# Designing a minibinder for rat S100-B

The target is protein S100-B from Rattus norvegicus.

Target sequence: SELEKAMVALIDVFHQYSGREGDKHKLKKSELKELINNELSHFLEEIKEQEVVDKVMETLDEDGDGECDFQEFMAFVSMVTTACHEFFEHE

Starting binder sequence: SPLRNLFDFLIDRGMYRSALREIQLLQLIIMLMPRRMPSEKRAYRRMLNIARESLIRVYRRAGGKYDYEVEERMNFLYELRRKVDAL

The two are predicted to dock like this:
């Protein structure tokens, strides 16, 4: 189904970026930055400053290990989607 | 509003740390969303108002436990609001 295809796509994108360095199941700051800039460019402005990357990762990183796991990534995607939904419904 | 429903759900259940995290994610996303047109002010103001009201609810209910985090997010919200109002 379209829903199942979307869920698979989210999983695939996460692994494309988390699979680059170190722990292949978590996103490092650089991988998270690249994911946002490459895959969410129509929804979010490009992140150019390290301070912004640091803040985003700090907010997502519930465990405090400096990396973003799949559940934390999904929370981020959920909020991006919800914010966009709120934004466009009111226009 | 899905945002208000999410925040209310967490706050009603006493999950204040989770609510504060979701509110901060929203603020970060608003910071990163393009702000290109004055017509967009209303949508951004609505989302920021939801965040503000939810922060006030956490402050009132958490008995002082999260006062620093609430204040920090209120300061960030003010900065975002100023940028939105300048559109």
């Amino acid at each position: 189904s379209e829903l199942e295809k979307a869920m698979v796509a989210l999983i695939d994108v996460f692994h494309q970026y988390s699979g680059r360095e170190g722990d292949k199941h978590k996103l490092k700051k650089s991988e998270l930055k690249e994911l946002i800039n490459n895959e969410l460019s129509h929804f979010l402005e490009e992140i150019k400053e390290q301070e912004v990357v640091d803040k985003v990762m700090e907010t997502l990183d519930e465990d405090g290990d400096g990396e973003c796991d799949f559940q934390e990534f999904m929370a981020f995607v959920s909020m991006v989607t919800t914010a966009c939904h709120e934004f466009f419904e009111h226009e | 509003s899905p945002l208000r429903n999410l925040f209310d759900f967490l706050i009603d259940r006493g999950m204040y740390r989770s609510a504060l995290r979701e509110i901060q994610l929203l603020q970060l996303i608003i910071m990163l969303m393009p702000r290109r047109m004055p017509s967009e002010k209303r949508a951004y103001r609505r989302m920021l108002n939801i965040a503000r009201e939810s922060l006030i609810r956490v402050y009132r209910r958490a008995g002082g436990k999260y006062d620093y985090e609430v204040e920090e997010r209120m300061n960030f919200l003010y900065e975002l609001r100023r940028k939105v109002d300048a559109l």

All structures and binding effects here are model predictions, and experiments might show something different.

## Helix 1 and its neighbours

The first mutant is L3A/R21A. Binder L3, in helix 1, rests against target M79, T82 and E86, while R21, in helix 2, forms a salt bridge with target E62. As a variant of the starting design, our baseline, L3A/R21A is a weaker predicted binder. The alanines only graze target T82 and E62, respectively. Losing a hydrophobic contact, a charge pair or both probably explains the decline.

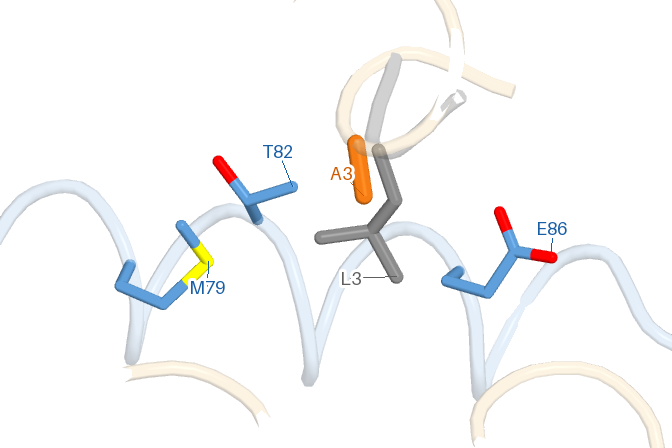
L3A beside target M79, T82 and E86, with the old side chain in gray, the new one in orange and target residues in blue, as in all close-ups. These views use one predicted model apiece and draw its polar contacts as dashes; some don't hold up in repeat predictions, and the text doesn't count them.

In F7W/Q24E, the original helix 1 phenylalanine touches target M79, and the helix 2 glutamine touches target T59. Relative to the baseline, the pair weakens the modelled interaction. W7 finds no lasting partner, E24 stays against T59, and binder L25 and L28 lose target L60 and K55, respectively. The larger ring may fit poorly, or the new charge may be unwelcome.

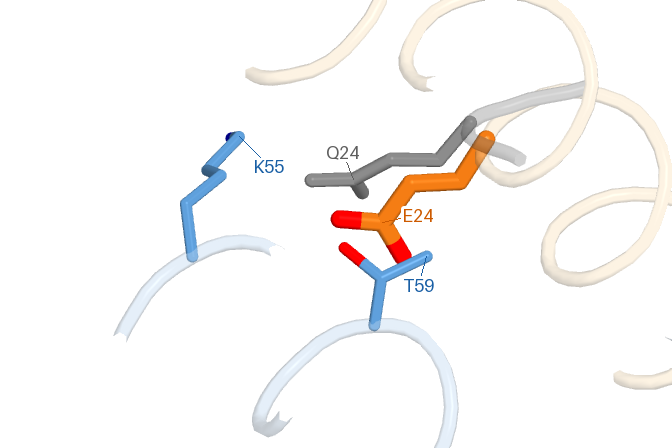
Q24E with target K55 and T59.

L3T/A43V alters the leucine beside target M79, T82 and E86 and a helix 3 alanine that meets target F87. By the model's reckoning, this variant binds more weakly than the baseline. T3 hydrogen-bonds to E86 but gives up leucine's packing, while V43 keeps F87 and reaches target H90. Exposed hydrogen bonds compete with water and may not repay the lost nonpolar contact.

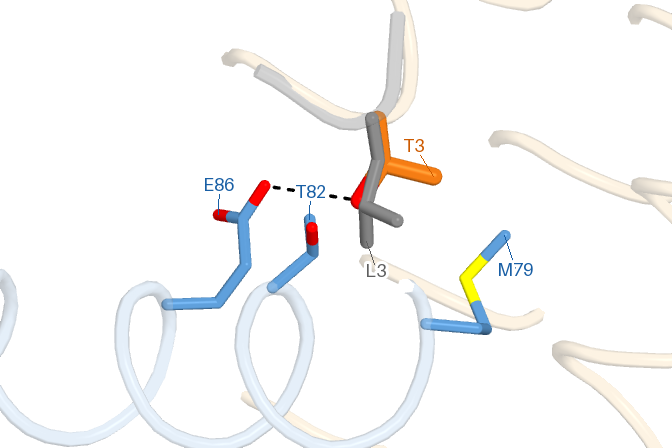
L3T with target M79, T82 and E86.

L25I/E40Y changes a helix 2 leucine lying against target T59 and L60 and a loop glutamate touching target F87. The pair makes predicted binding weaker. I25 shifts to target F76 and M79, and Y40 has no persistent contact. Isoleucine branches closer to the backbone than leucine, which may alter the fit, but the loss at F87 could matter as much.

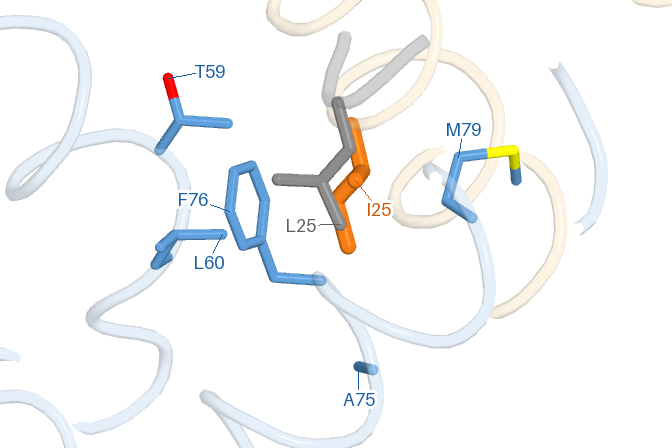
L25I with target T59, L60, A75, F76 and M79.

## Along helix 2

E22W/I29M replaces a glutamate that just brushes target M79 and an isoleucine nestled among target F76, M79 and V80. As a variant of the baseline, it is a much weaker predicted binder. The model cannot place it reliably on the target, so no new contacts can be read. Flexible methionine may fit the patch poorly, or tryptophan may crowd the interface.

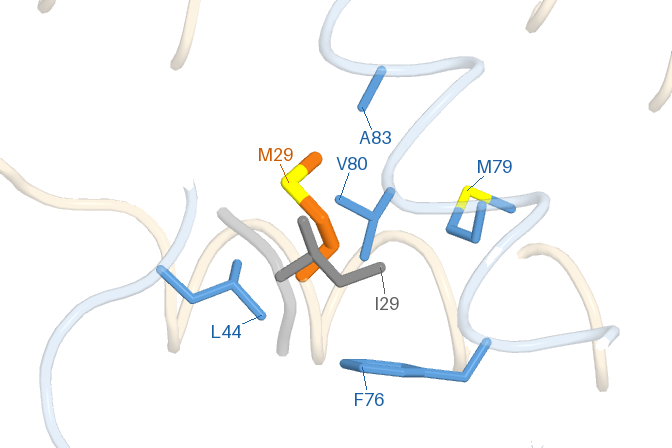
I29M with target L44, F76, M79, V80 and A83.

L26I/I29E changes that same isoleucine together with binder L26, which leans on target M79. Relative to the baseline, it makes the computed interaction far weaker. The binding arrangement is again uncertain. Glutamate is the likelier cause, since burying a carboxylate among nonpolar side chains strips away its water without supplying a partner.

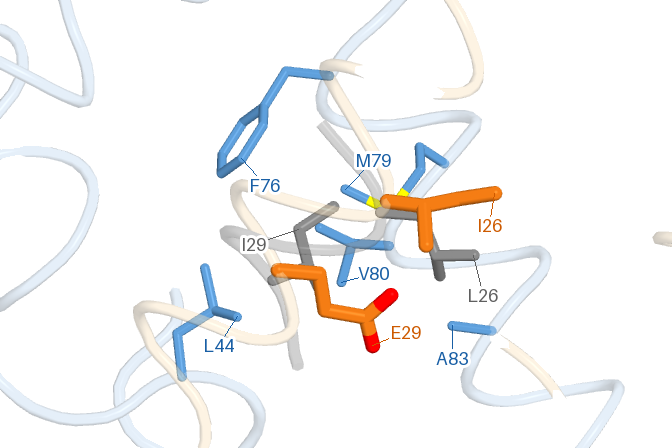
L26I/I29E with target L44, F76, M79, V80 and A83.

L3K/I29A changes two binder residues that flank target M79, one in each of the first two helices. By the model's reckoning, this variant is a far weaker binder than the baseline. K3 has no settled contact. A29 still meets target M79 and V80 but falls short of F76, and binder L25 leaves target T59 and L60. Alanine probably underfills the hydrophobic patch, although the lysine may share responsibility.

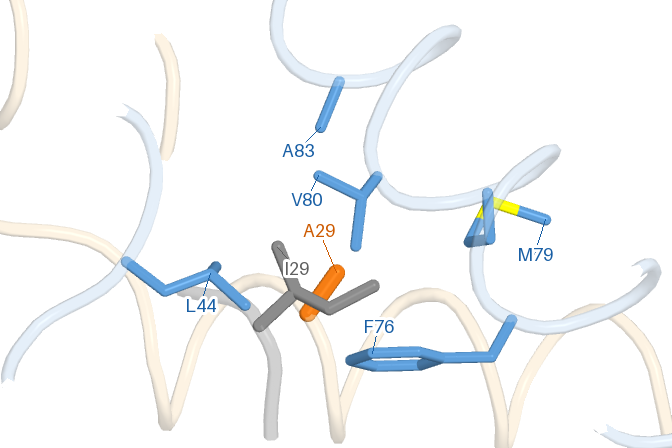
I29A with target L44, F76, M79, V80 and A83.

In L25H/L28T, the original leucines cover target T59 and L60, and K55, V56 and T59, respectively. The mutations make modelled binding weaker. H25 hydrogen-bonds to the backbone of T59 and touches target M79 but loses L60. T28 also hydrogen-bonds to T59 but loses K55. This surface seems to reward leucine's nonpolar bulk more than added polar bonds.

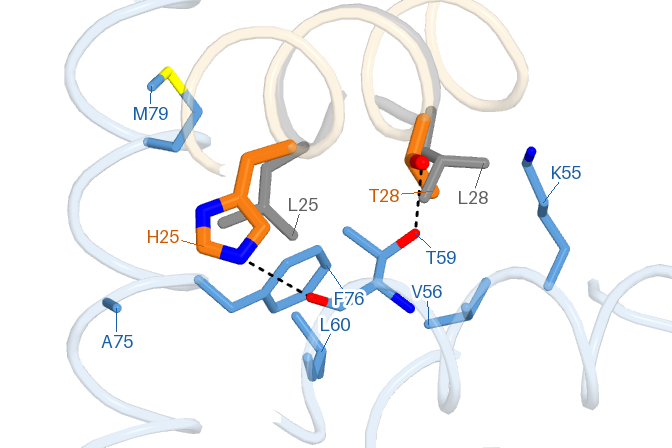
L25H/L28T with target K55, V56, T59, L60, A75, F76 and M79.

R21I/L26I replaces the arginine paired with target E62 and the leucine on target M79. As a variant of the baseline, it is predicted to bind more weakly. I21 touches E62 but cannot form a salt bridge, a plausible source of the decline. I26 keeps M79 and adds target A83, while binder L3 loses target M79 and E86. Because L26I permits a defined complex here, I29E looks more responsible for the earlier severe loss.

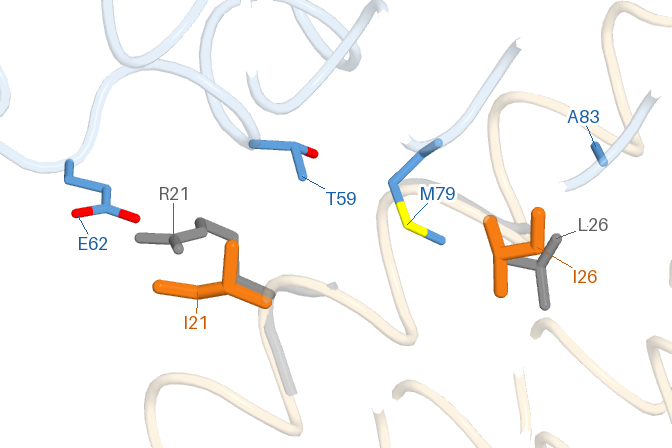
R21I/L26I with target T59, E62, M79 and A83.

L3F/I29D alters the leucine on target M79, T82 and E86 and the isoleucine on target F76, M79 and V80. Relative to the baseline, the predicted interaction becomes much weaker. No dependable binding geometry emerges. Aspartate, like glutamate, would bring a charge into a hydrophobic patch, and it also favors helices less than isoleucine does.

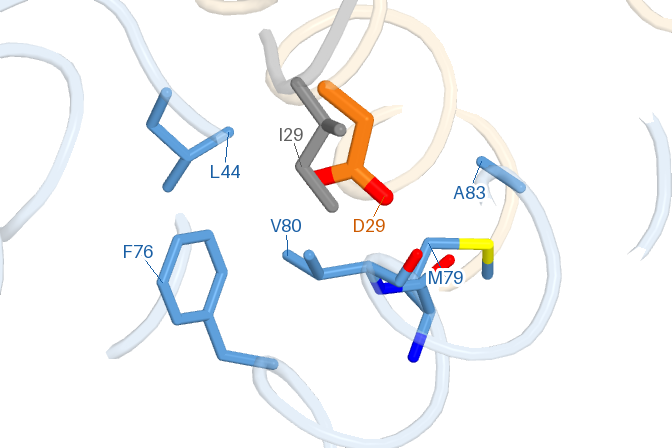
I29D with target L44, F76, M79, V80 and A83.

L3F/L32F pairs the same helix 1 mutation with one at binder L32, which contacts target L44 and I47 and shares a backbone hydrogen bond with target E45. By the model's reckoning, this mutant binds far more weakly than the baseline. Yet F3 adds target A83, and F32 adds target V52 and V56 while keeping the backbone bond. The contacts do not explain the loss, though rigid rings may strain the fit. L3F allows a defined complex here, which casts further suspicion on I29D.

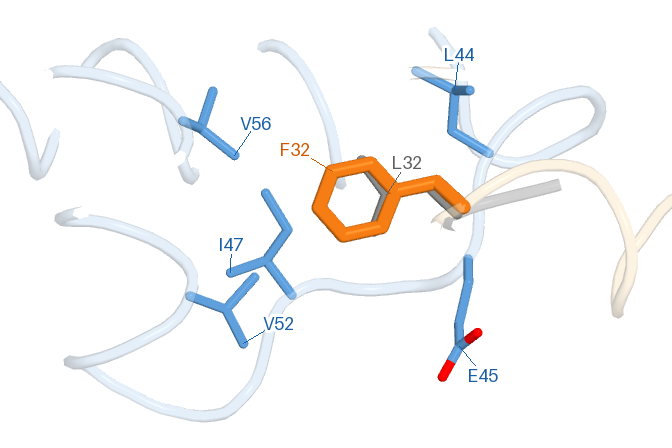
L32F with target L44, E45, I47, V52 and V56.

## The rim of the interface and the flanks of helix 2

E40Q/K83L changes the loop glutamate against target F87 and a helix 4 lysine with no regular target contact. The pair makes predicted binding stronger and becomes the baseline. Q40 keeps F87, and L83 stays out of the interface. Binder M33 gains target L44 and A83, while binder R35 takes over from P34 at target E45. Removing a negative charge near the target's acidic C-terminus may help, but an indirect effect of K83L cannot be excluded.

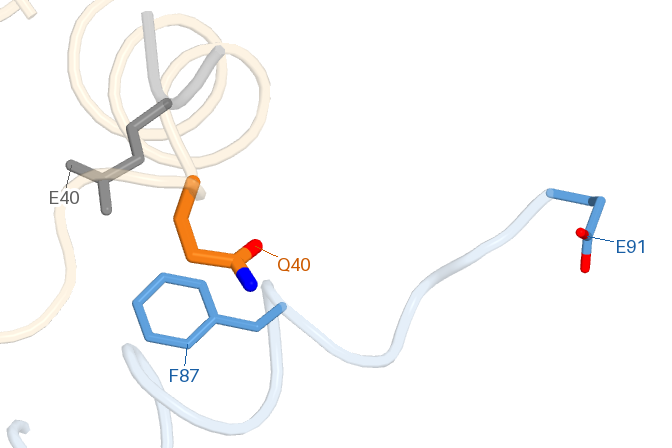
E40Q with target F87 and E91.

L28F/M31L changes two helix 2 residues, the leucine on target K55, V56 and T59 and the methionine on target V52. As a variant of the new baseline, it is a much weaker predicted binder. F28 loses T59, and L31 makes no sustained contact. Further along, binder M33 leaves target L44, and binder R36 loses a hydrogen bond to the backbone of target S41 while gaining a salt bridge with target E45. The changed shapes may seat the helix less well despite remaining hydrophobic.

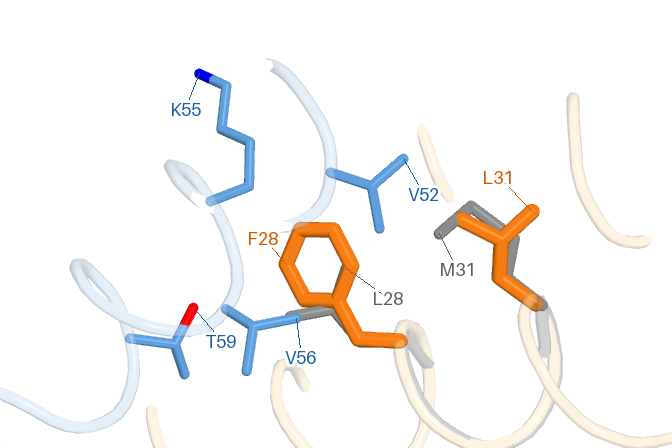
L28F/M31L with target V52, K55, V56 and T59.

P2V/P34R replaces two prolines. Binder P2, in helix 1, skims target T82, H85 and E86, while P34, in helix 2, has no stable partner in this baseline. Relative to the baseline, the pair strengthens the modelled interaction, and it is carried forward with E40Q/K83L. V2 settles against T82, R34 lightly touches target E45, and binder E22 now meets target M79. Better packing, attraction to the acidic loop or a less constrained backbone could each contribute.

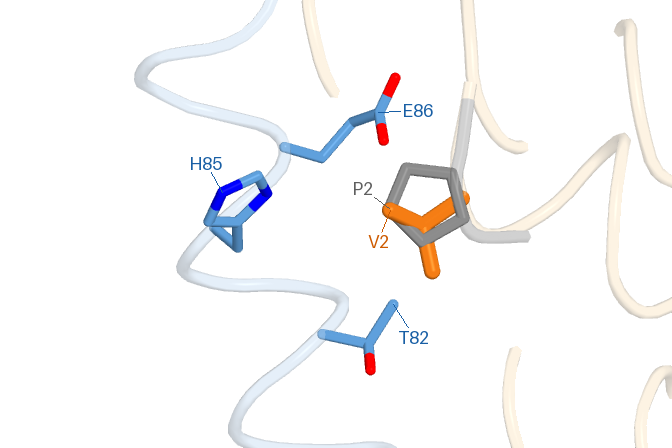
P2V with target T82, H85 and E86.

R34F/M47Q changes that new arginine near target E45 and a helix 3 methionine lying against target A83 and E86. By the model's reckoning, this variant is a weaker binder than the baseline. F34 finds no consistent partner. Q47 touches A83 and hydrogen-bonds to its backbone but loses E86. The polar bond probably fails to offset the loss of methionine's packing, arginine's charge or both.

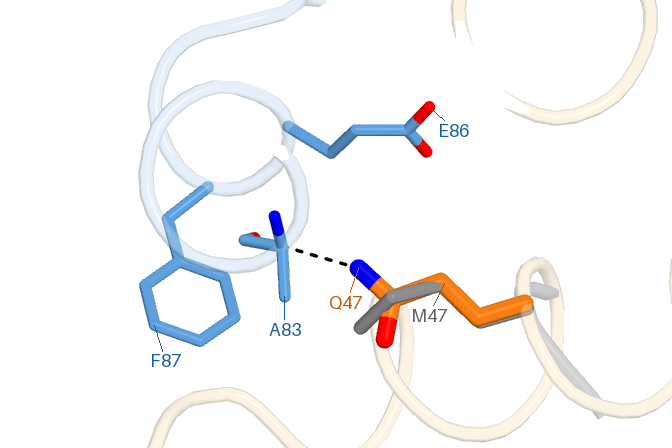
M47Q with target A83, E86 and F87.

In R21A/Q40L, the original arginine touches target T59 and forms the salt bridge with target E62, and the glutamine rests on target F87. The pair makes computed binding much weaker. A21 only brushes T59, and binder L28 loses that residue, whereas L40 keeps F87. The missing salt bridge is the clearest explanation, although leucine may also suit the loop poorly.

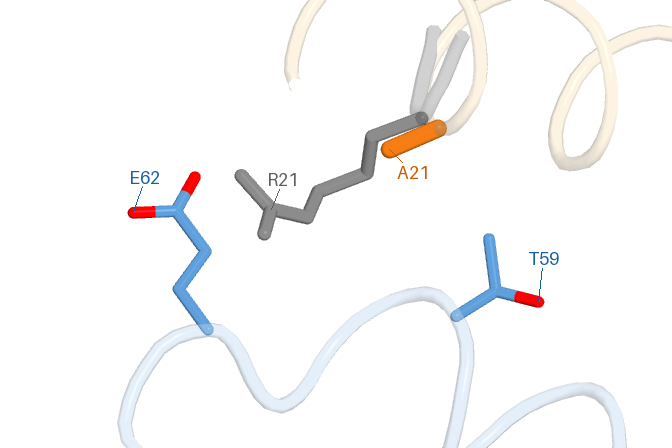
R21A with target T59 and E62.

R21Q/L26E replaces the same arginine and the binder leucine on target M79. As a variant of the baseline, it is predicted to be a far weaker binder. Q21 makes only glancing contact with target T59 and E62, and E26 puts a charge against M79. Binder E22 loses M79, and binder E72 loses its salt bridge with target K55. Both mutations plausibly hurt, one by removing a charge pair and the other by making a nonpolar contact polar.

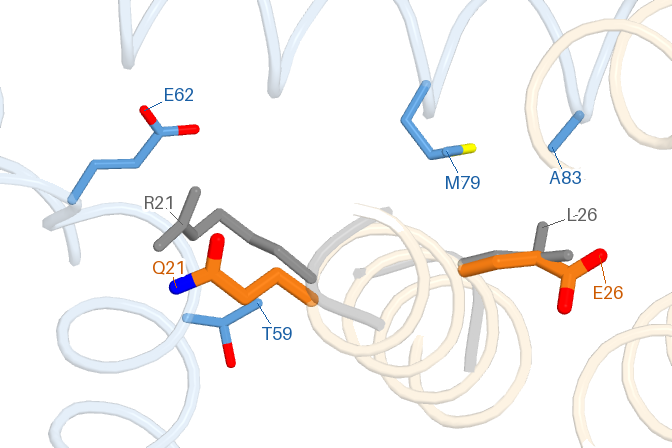
R21Q/L26E with target T59, E62, M79 and A83.

## The assembled interface

The best design is P2V/P34R/E40Q/K83L. It has a confidently modelled interface and is predicted to bind far more strongly than the starting design.

Final binder sequence: SVLRNLFDFLIDRGMYRSALREIQLLQLIIMLMRRRMPSQKRAYRRMLNIARESLIRVYRRAGGKYDYEVEERMNFLYELRRLVDAL

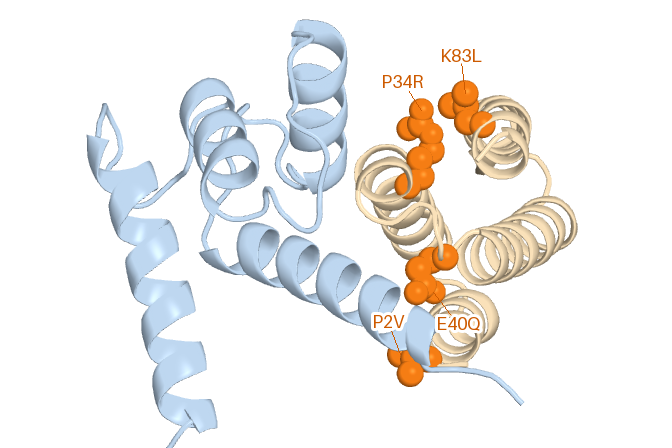
The whole final complex, with the target in pale blue, the binder in pale orange and side chains that differ from the start as orange spheres.

## What S100-B wants from a binder

The predictions favor a helix with closely fitting aliphatic side chains. Binder I29 sits on target F76, M79 and V80, and every mutant that replaces it fares far worse. Leucines at binder positions 25, 26, 28 and 32 extend the contact over target L44, I47, V56, T59, L60 and M79. Binder L3 adds packing at target M79 and T82, while methionines at 31, 33 and 47 cover target V52, F87 and A83.

Around this core, the predictions favor complementary charges: binder R21 with target E62, R46 with target E86, and E72 with target K55, although the latter two binder positions are not varied. They also favor binder V2 with R34, and neutral, polar Q40 with L83, each supported only as a pair.

The changes to avoid are acidic residues at binder positions 26 and 29, a smaller side chain at 29, aromatic rings at 28 and 32, loss of arginine at 21, and trading hydrophobic packing for hydrogen bonds. Since every mutant carries two mutations, these individual preferences remain inferences.